The target is erythronate-4-phosphate dehydrogenase from Gammaproteobacteria.

Target sequence: MKILVDENMPYARDLFSRLGEVTAVPGRPIPVAQLADADALMVRSVTKVNESLLAGKPIKFVGTATAGTDHVDEAWLKQAGIGFFRCTWL

Starting nanobody, numbered sequentially along its chain: QVQLVETGGGLVQPGGSLKLSCAASGSIDDDYLVGWYRQAPGKQRELVATMLSPDVIISEDSVKGRFTISRDNAKNTVYLQMNSLKPEDTAVYYCNALAFDDDRADYWGQGTQVTVSS

In silico complex, binder last:
């Protein structure tokens, strides 16, 4: 399992290292080459998560540790069958 | 200050079922990442299943469709329902609860043995 984590989320990097191969990435922009084969993406509000970012990618779930989710198109994620969670502990 | 105690392990025939329980001595709520790990003899401890949220569960491919993680916050208990058991599932199973606060508390149980053999 390949997991991309925003480089400014050190707690999430530590957590997800137990679940799979973690790569820290810039949030603006997310590197297309690494996104092309990633299973999961952890973001902050600087990353707009929508169809333009994730259509055609193998992403299975997206997580954010932000108070709001305006940067995430949750309706599109649901349509695409991509799991989404917001967690106060990331 | 949280102790985790696994129960429900034992010897079972291939194709059998077991349900593991993990009782916590203190409150474990949605601010804890809960999971099950296993370690076979001579191998590294590996993830079996973890619950990122009630709707987002990660399981190893080898156990998908056979193992189900669940939690009961009122009872401070985490479960692993194991169906269609195979000899390859033989291992010590560990419960884990990870708190993401300033202390980063990472709690592990002592483990329970699961043996799948004819």
């Amino acid at each position: 399992m390949k997991i991309l984590v925003d480089e400014n989320m050190p707690y999430a990097r530590d957590l997800f290292s137990r679940l799979g191969e973690v790569t820290a990435v810039p949030g603006r922009p997310i590197p297309v080459a690494q996104l092309a084969d990633a299973d999961a993406l952890m973001v902050r509000s600087v990353t707009k998560v929508n169809e333009s970012l994730l259509a055609g990618k193998p992403i299975k779930f997206v997580g954010t540790a932000t108070a709001g989710t305006d940067h995430v198109d949750e309706a599109w994620l649901k349509q695409a069958g991509i799991g989404f969670f917001r967690c106060t502990w990331l | 200050q949280v102790q985790l105690v696994e129960t429900g392990g034992g010897l079972v025939q291939p194709g059998g079922s077991l349900k593991l329980s993990c009782a916590a001595s203190g409150s474990i709520d949605d601010d804890y990442l809960v999971g099950w790990y296993r370690q076979a003899p001579g191998k590294q401890r590996e993830l079996v299943a973890t619950m990122l949220s009630p709707d987002v569960i990660i399981s190893e491919d080898s156990v998908k469709g056979r193992f189900t993680i669940s939690r009961d916050n009122a009872k401070n208990t985490v479960y692993l329902q194991m169906n269609s058991l195979k000899p390859e599932d033989t291992a010590v199973y560990y419960c884990n609860a990870l708190a993401f606060d300033d202390d980063r508390a990472d709690y592990w149980g002592q483990g329970t043995q699961v043996t799948v053999s004819s």

All structures and effects of mutations described here come from computational prediction, and none has been measured.

The first candidate carries F100W, which leaves predicted affinity about where it was. In the binder's CDR3, F100 rests against target Y11, L15 and W89. The larger tryptophan keeps L15 and W89 but exchanges Y11 for C87 and L90. One set of nonpolar contacts seems to be worth about as much as the other, and the starting design remains the parent, the best design so far.

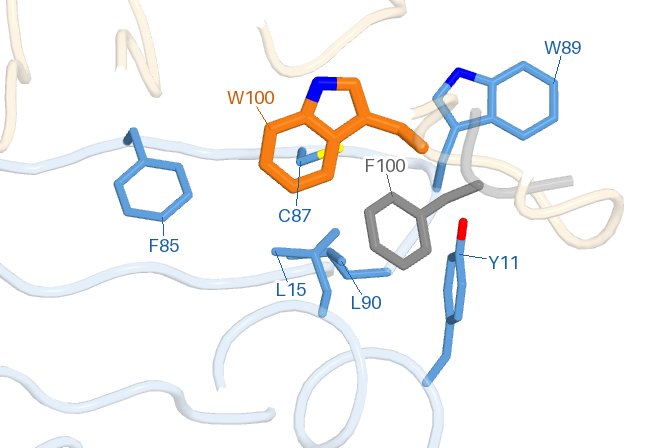
F100W, with the old side chain in gray, the new one in orange, and target residues including Y11, L15, W89 and L90 in blue. Each close-up shows one of several predicted models, with close polar atoms joined by dashes; some don't hold up in repeat predictions, and the text doesn't count them.

L98Q+R104Y is predicted to make the binder less potent than the parent. In CDR3, L98 grazes target R18, while R104 lies against target Y11 and forms a salt bridge with D14. Tyrosine cannot preserve that charge pair, which may contribute, but the candidate has no reliable modelled pose and the two mutations cannot be judged separately. Neither is kept.

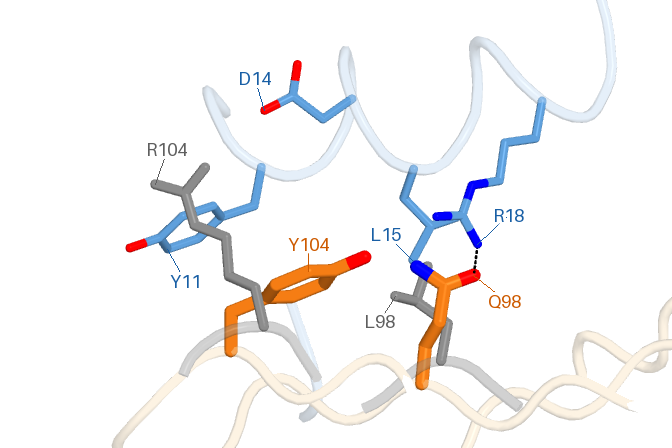
L98Q+R104Y beside target Y11, D14, L15 and R18.

When D30E+D31E is applied, predicted binding should persist roughly unchanged. These CDR1 aspartates only brush the target loop containing T88 and W89. Glutamate keeps the charge and adds a methylene group: E31 now donates or accepts a hydrogen bond at target T88, while E30 makes no lasting contact. The new bond brings no evident net benefit, so the parent stays.

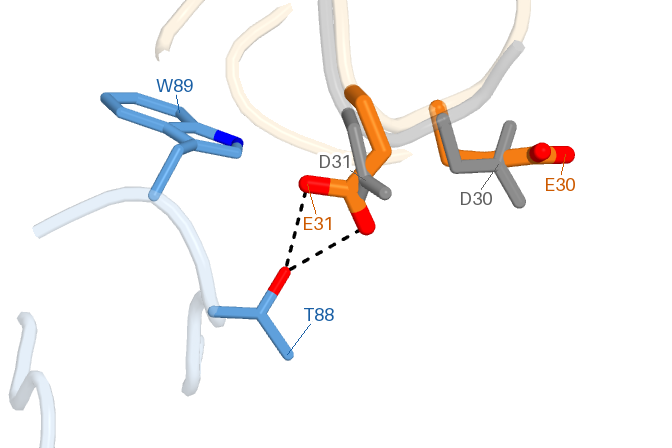
D30E+D31E near target T88 and W89.

Introducing D31E+I58V raises the binder's predicted affinity. In CDR2, the smaller V58 sits against target M1 and F61 just as isoleucine does. In CDR1, E31 gives up the aspartate's faint contact with target T88 and W89 and this time finds no stable partner. The contacts do not explain the gain, and neither mutation is tested alone. Both pass into the new parent.

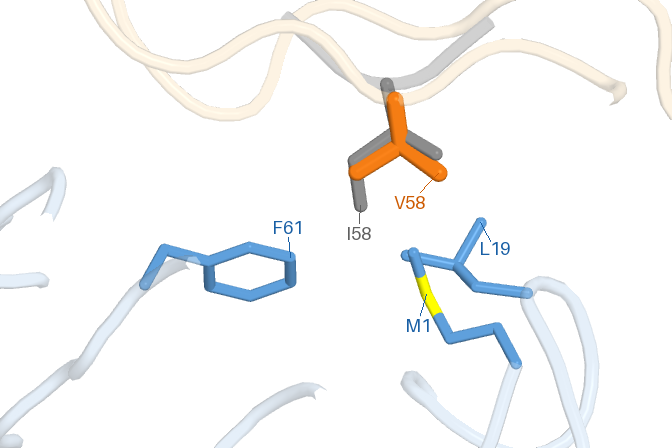
I58V with target M1, L19 and F61.

Given L98T+R104L, the candidate is expected to surpass the parent in binding. In the parent, L98 leans on target R18, whereas threonine offers a hydroxyl group that hydrogen-bonds to it. L104 loses the arginine's contact with target Y11. Elsewhere, binder D30 and L52 gain backbone hydrogen bonds to target T88 and W89, respectively, and binder L33 settles against W89. A polar partner for R18 and closer engagement of the target loop may both help, though the credit belongs to the pair. This candidate becomes the parent.

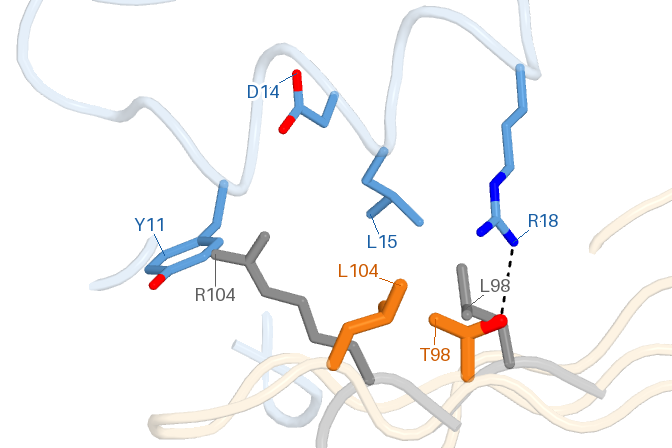
L98T+R104L alongside target Y11, D14, L15 and R18.

With L33Y present, the binder's hold is predicted to loosen greatly. L33, in CDR1, touches both L15 on the target helix and W89 on the target loop. The tyrosine candidate cannot be placed with confidence, perhaps because a broad, rigid ring does not fit the space that leucine fills. L33 is retained.

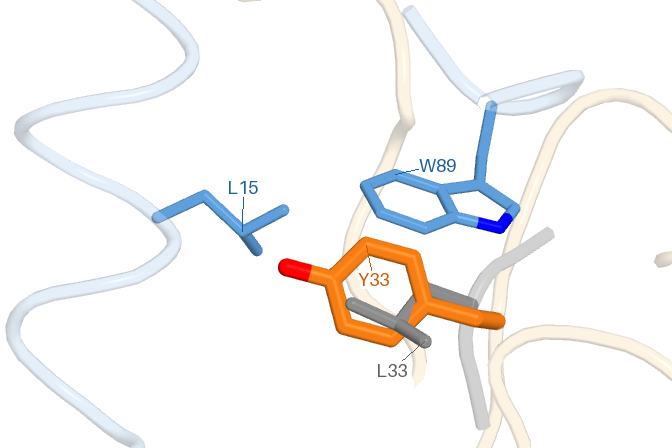
L33Y laid onto the parent's pose, with target L15 and W89.

L52F sharply lowers predicted affinity. In CDR2, L52 nestles among target F16, L19, F61, F85 and W89 and makes a backbone hydrogen bond to W89. Phenylalanine reaches the same residues but loses that bond. Binder F100 also loses its backbone bond to W89, although it now packs against that residue. The extra bulk may displace the target loop enough to spoil hydrogen bonding, which is sensitive to distance and angle. The parent is unchanged.

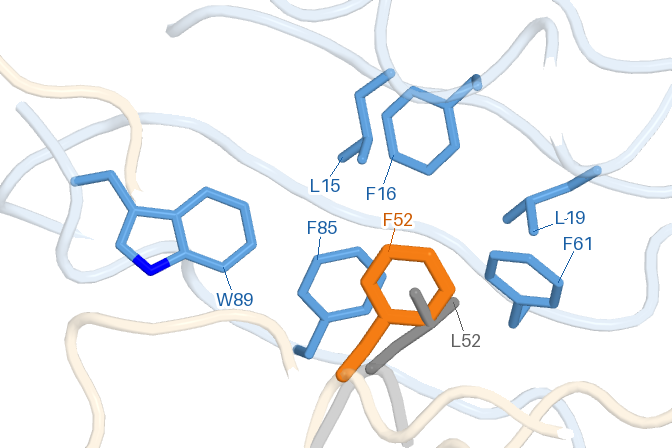
L52F among target F16, L19, F61, F85 and W89.

S53Y is expected to render the binder far less potent. S53, next along CDR2, makes only glancing contact with target F85, and no dependable pose emerges with tyrosine. A lightly contacting residue does not necessarily have spare room around it, and crowding is a plausible cause here. Serine stays.

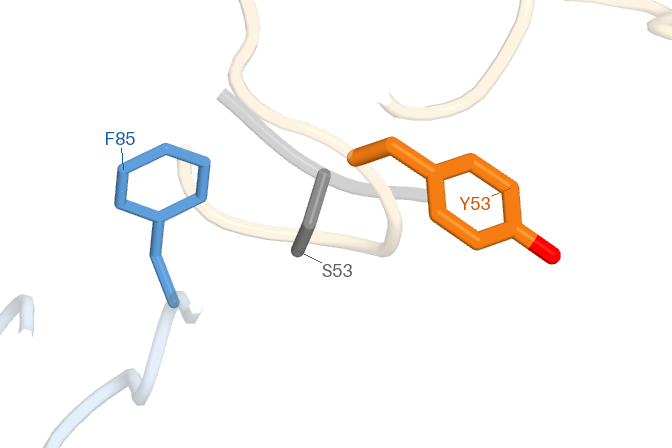
S53Y next to target F85.

With Y32D applied, modelled binding weakens greatly. Y32 in CDR1 only skims target W89, and the aspartate candidate has no well-defined position on the target. So small a contact does not explain so large a loss. The ring may help shape CDR1, or another negative charge may be poorly tolerated beside binder D29, D30 and E31. The mutation is dropped.

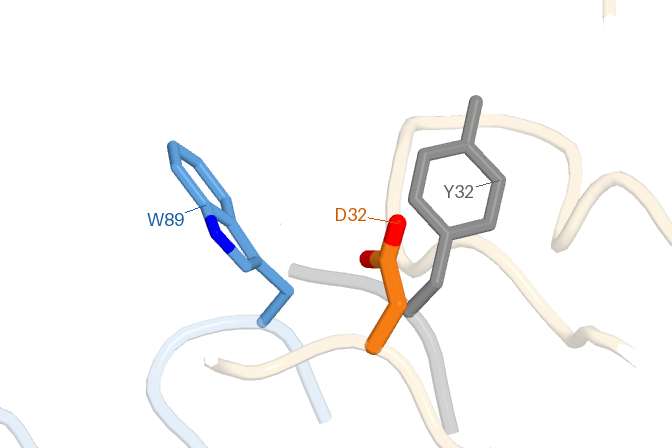
Y32D near target W89.

Introducing V58Y greatly lowers predicted affinity. Binder V58 meets target M1 and F61, but with tyrosine the arrangement of the complex becomes uncertain. Since isoleucine and valine both make these contacts, the site appears to suit a compact, branched aliphatic group better than a long aromatic one with a polar tip. V58 is kept.

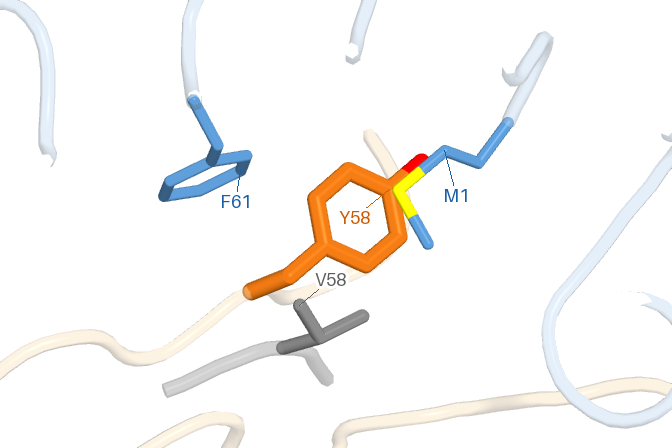
V58Y beside target M1 and F61.

Given L52S, the candidate is expected to fall far short of the parent in binding. Serine removes most of the nonpolar surface that L52 presents to target F16, L19, F61, F85 and W89, and no trustworthy pose results. Taken with L52F, this suggests that the position needs both hydrophobicity and a particular size, with serine underfilling the site and phenylalanine crowding it. Leucine remains.

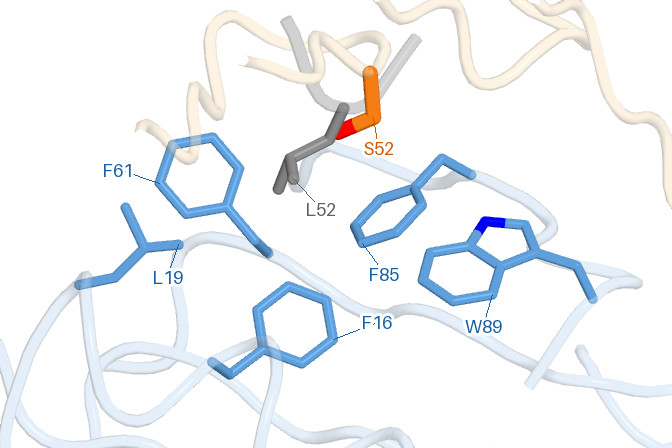
L52S with target F16, L19, F61, F85 and W89.

Once T50E is present, the binder's modelled hold loosens greatly. Both threonine and glutamate at this CDR2 position touch target L19. Although binder Y37 gains contact with target R18, binder D30 loses its backbone bond to T88, and L52 loses both its bond to W89 and its packing there. Placing a carboxylate against leucine is costly because the charge sheds water without gaining a partner, and the binder may shift in response. The parent stands.

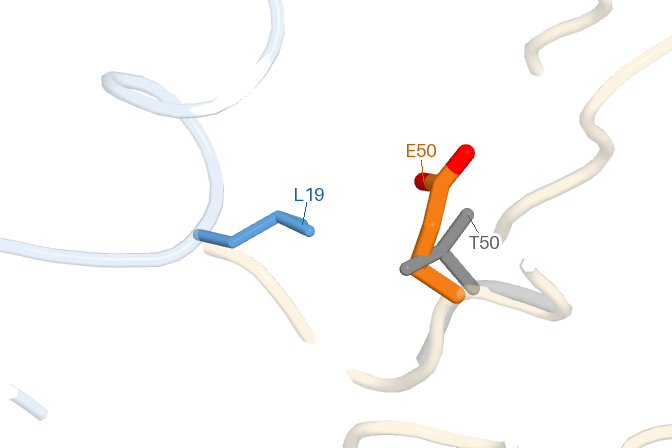
T50E next to target L19.

L33M+N96A causes a large drop in predicted affinity. M33 keeps target L15 but contacts R18 in place of W89, while alanine in CDR3 removes the hydrogen bond from N96 to target R18. Binder L52 parts from W89, and F100 loses its backbone bond to that residue. New packing of binder Y37, F100 and L104 against target R18, W89 and Y11, respectively, apparently cannot compensate. Either mutation or both could be responsible, and neither is carried forward.

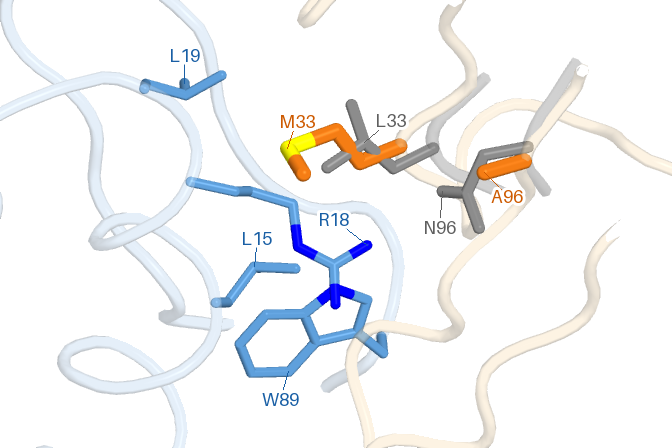
L33M+N96A among target L15, R18, L19 and W89.

Y32L is predicted to leave the binder much less potent. Leucine loses the tyrosine's marginal contact with target W89, which again seems too little to account for the effect. Because an uncharged replacement also does badly, charge alone cannot explain both results at this position. A role for the aromatic ring in supporting the binder's loops would fit both, and Y32 stays.

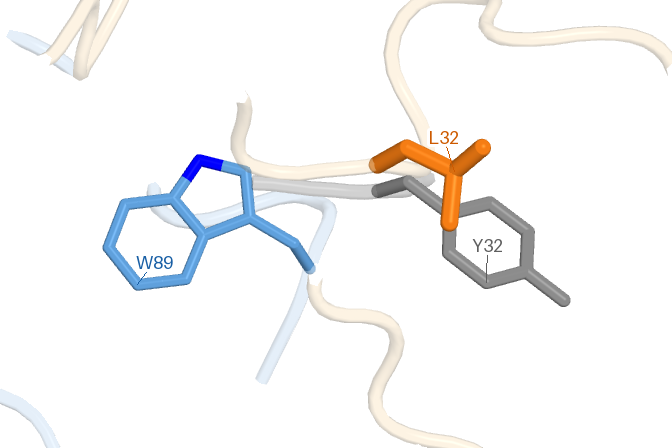
Y32L beside target W89.

When T98K is applied, binding is expected to weaken severely. Binder T98 hydrogen-bonds to target R18, and lysine would bring a long, positively charged side chain up to that positive arginine. Repulsion or crowding is a reasonable inference, although there is no reliable pose to confirm it. The parent keeps T98.

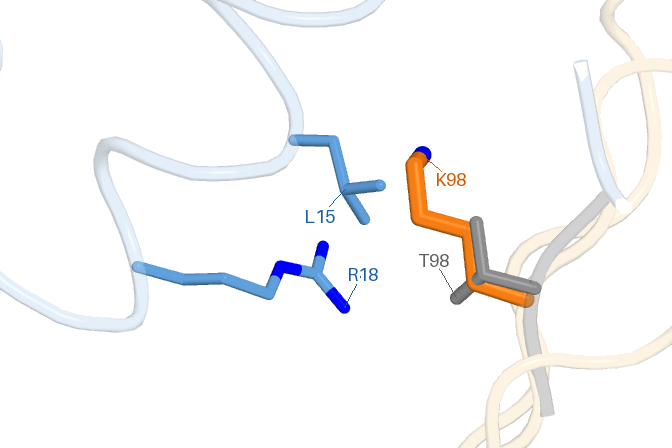
T98K with target L15 and R18.

Introducing S53R+V56A lowers computed affinity by a wide margin. In the parent's CDR2, S53 lies at the edge of target F85, and V56 covers F61, G83 and F85 on the target's strands. The candidate's pose is unresolved. Arginine may crowd position 53, as proposed for tyrosine, and alanine may leave the strand surface poorly covered, but these effects cannot be separated. Both mutations are set aside.

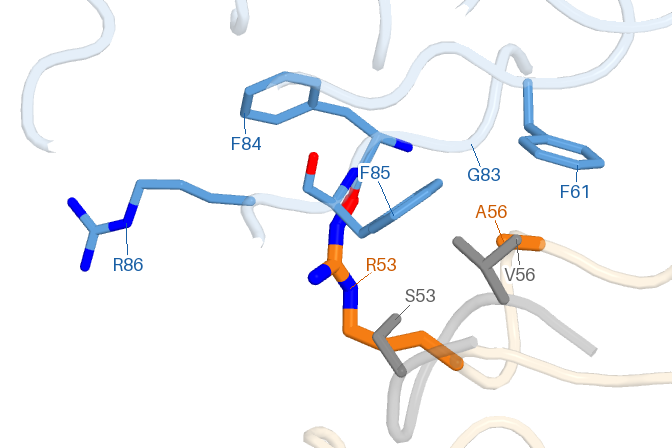
S53R+V56A near target F61, G83, F84, F85 and R86.

Given A105Y, the candidate is expected to bind better than the parent. Neither alanine nor tyrosine at this CDR3 position makes persistent contact with the target. Elsewhere, binder Y37 gains packing against target R18, F100 against P10 and L104 against Y11, while binder L52 loses target F16. Tyrosine may act indirectly by adjusting the shape of CDR3. The Y37 and L104 contacts also appear with L33M+N96A, so they are no guarantee of improvement. A105Y joins the parent.

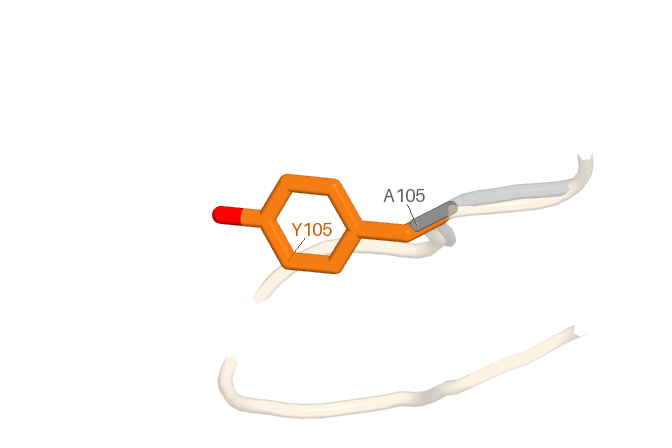
A105Y, with no target residue near enough to be drawn.

With L33I present, the binder's hold is predicted to loosen. Isoleucine keeps target W89 but loses L15. Binder D30 loses its backbone bond to target T88, and L52 loses its bond and packing with W89. In exchange, binder E31 gains a backbone bond to W89, F100 packs against W89, and L52 regains target F16. Leucine and isoleucine differ in where they branch, so shape appears to matter here even at equal size. The mutation is not adopted.

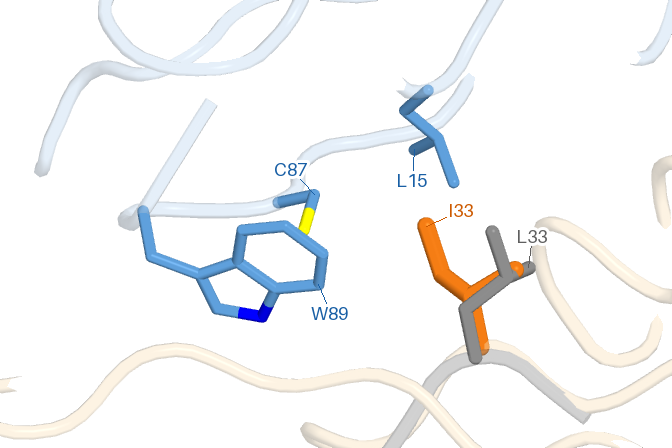
L33I beside target L15, C87 and W89.

The best design overall carries D31E+I58V+L98T+R104L+A105Y. It is predicted to bind far better than the starting nanobody, and its interface is modelled with confidence.

Final sequence: QVQLVETGGGLVQPGGSLKLSCAASGSIDDEYLVGWYRQAPGKQRELVATMLSPDVIVSEDSVKGRFTISRDNAKNTVYLQMNSLKPEDTAVYYCNATAFDDDLYDYWGQGTQVTVSS

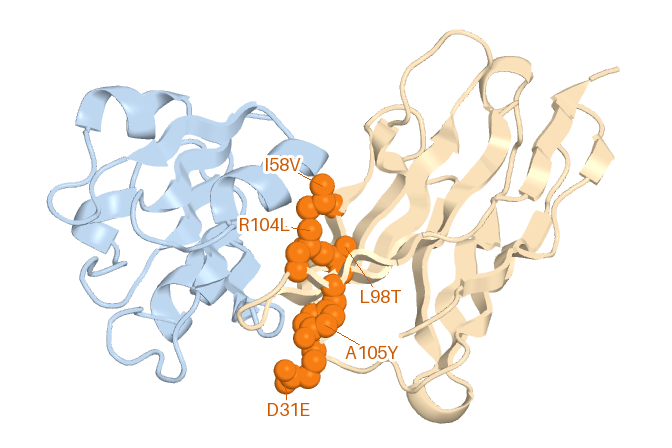
The final complex, with the target in pale blue, the binder in pale orange and the side chains that differ from the start as orange spheres.

Against this target, the predictions favor a hydrophobic core of closely fitted, mostly aliphatic side chains. Leucine is preferred at binder position 52, among target L19, F61, F85 and W89, and at position 33, where it spans target L15 and W89. Binder V56 and V58 cover the surface around target F61, while framework L47 and the small, neutral T50 meet target L19.

Around that core, the favored design gives target R18 polar partners: hydrogen bonds from binder N96 and T98 and a salt bridge from D106, with Y37 packed alongside. It holds the target's T88 and W89 through backbone hydrogen bonds involving binder D30, L52 and F100, and sets F100 and L104 against target Y11. The predictions also favor tyrosine at binder positions 32 and 105 and serine at 53, despite their having little or no direct contact.

The changes to avoid, by these predictions, are aromatic bulk at binder positions 33, 52, 53 and 58, isoleucine at 33, serine at 52, loss of the ring at 32, a negative charge at 50 and a positive charge at 98. Extra packing appears to be a poor trade when it costs the backbone hydrogen bonds to the target's W89 loop.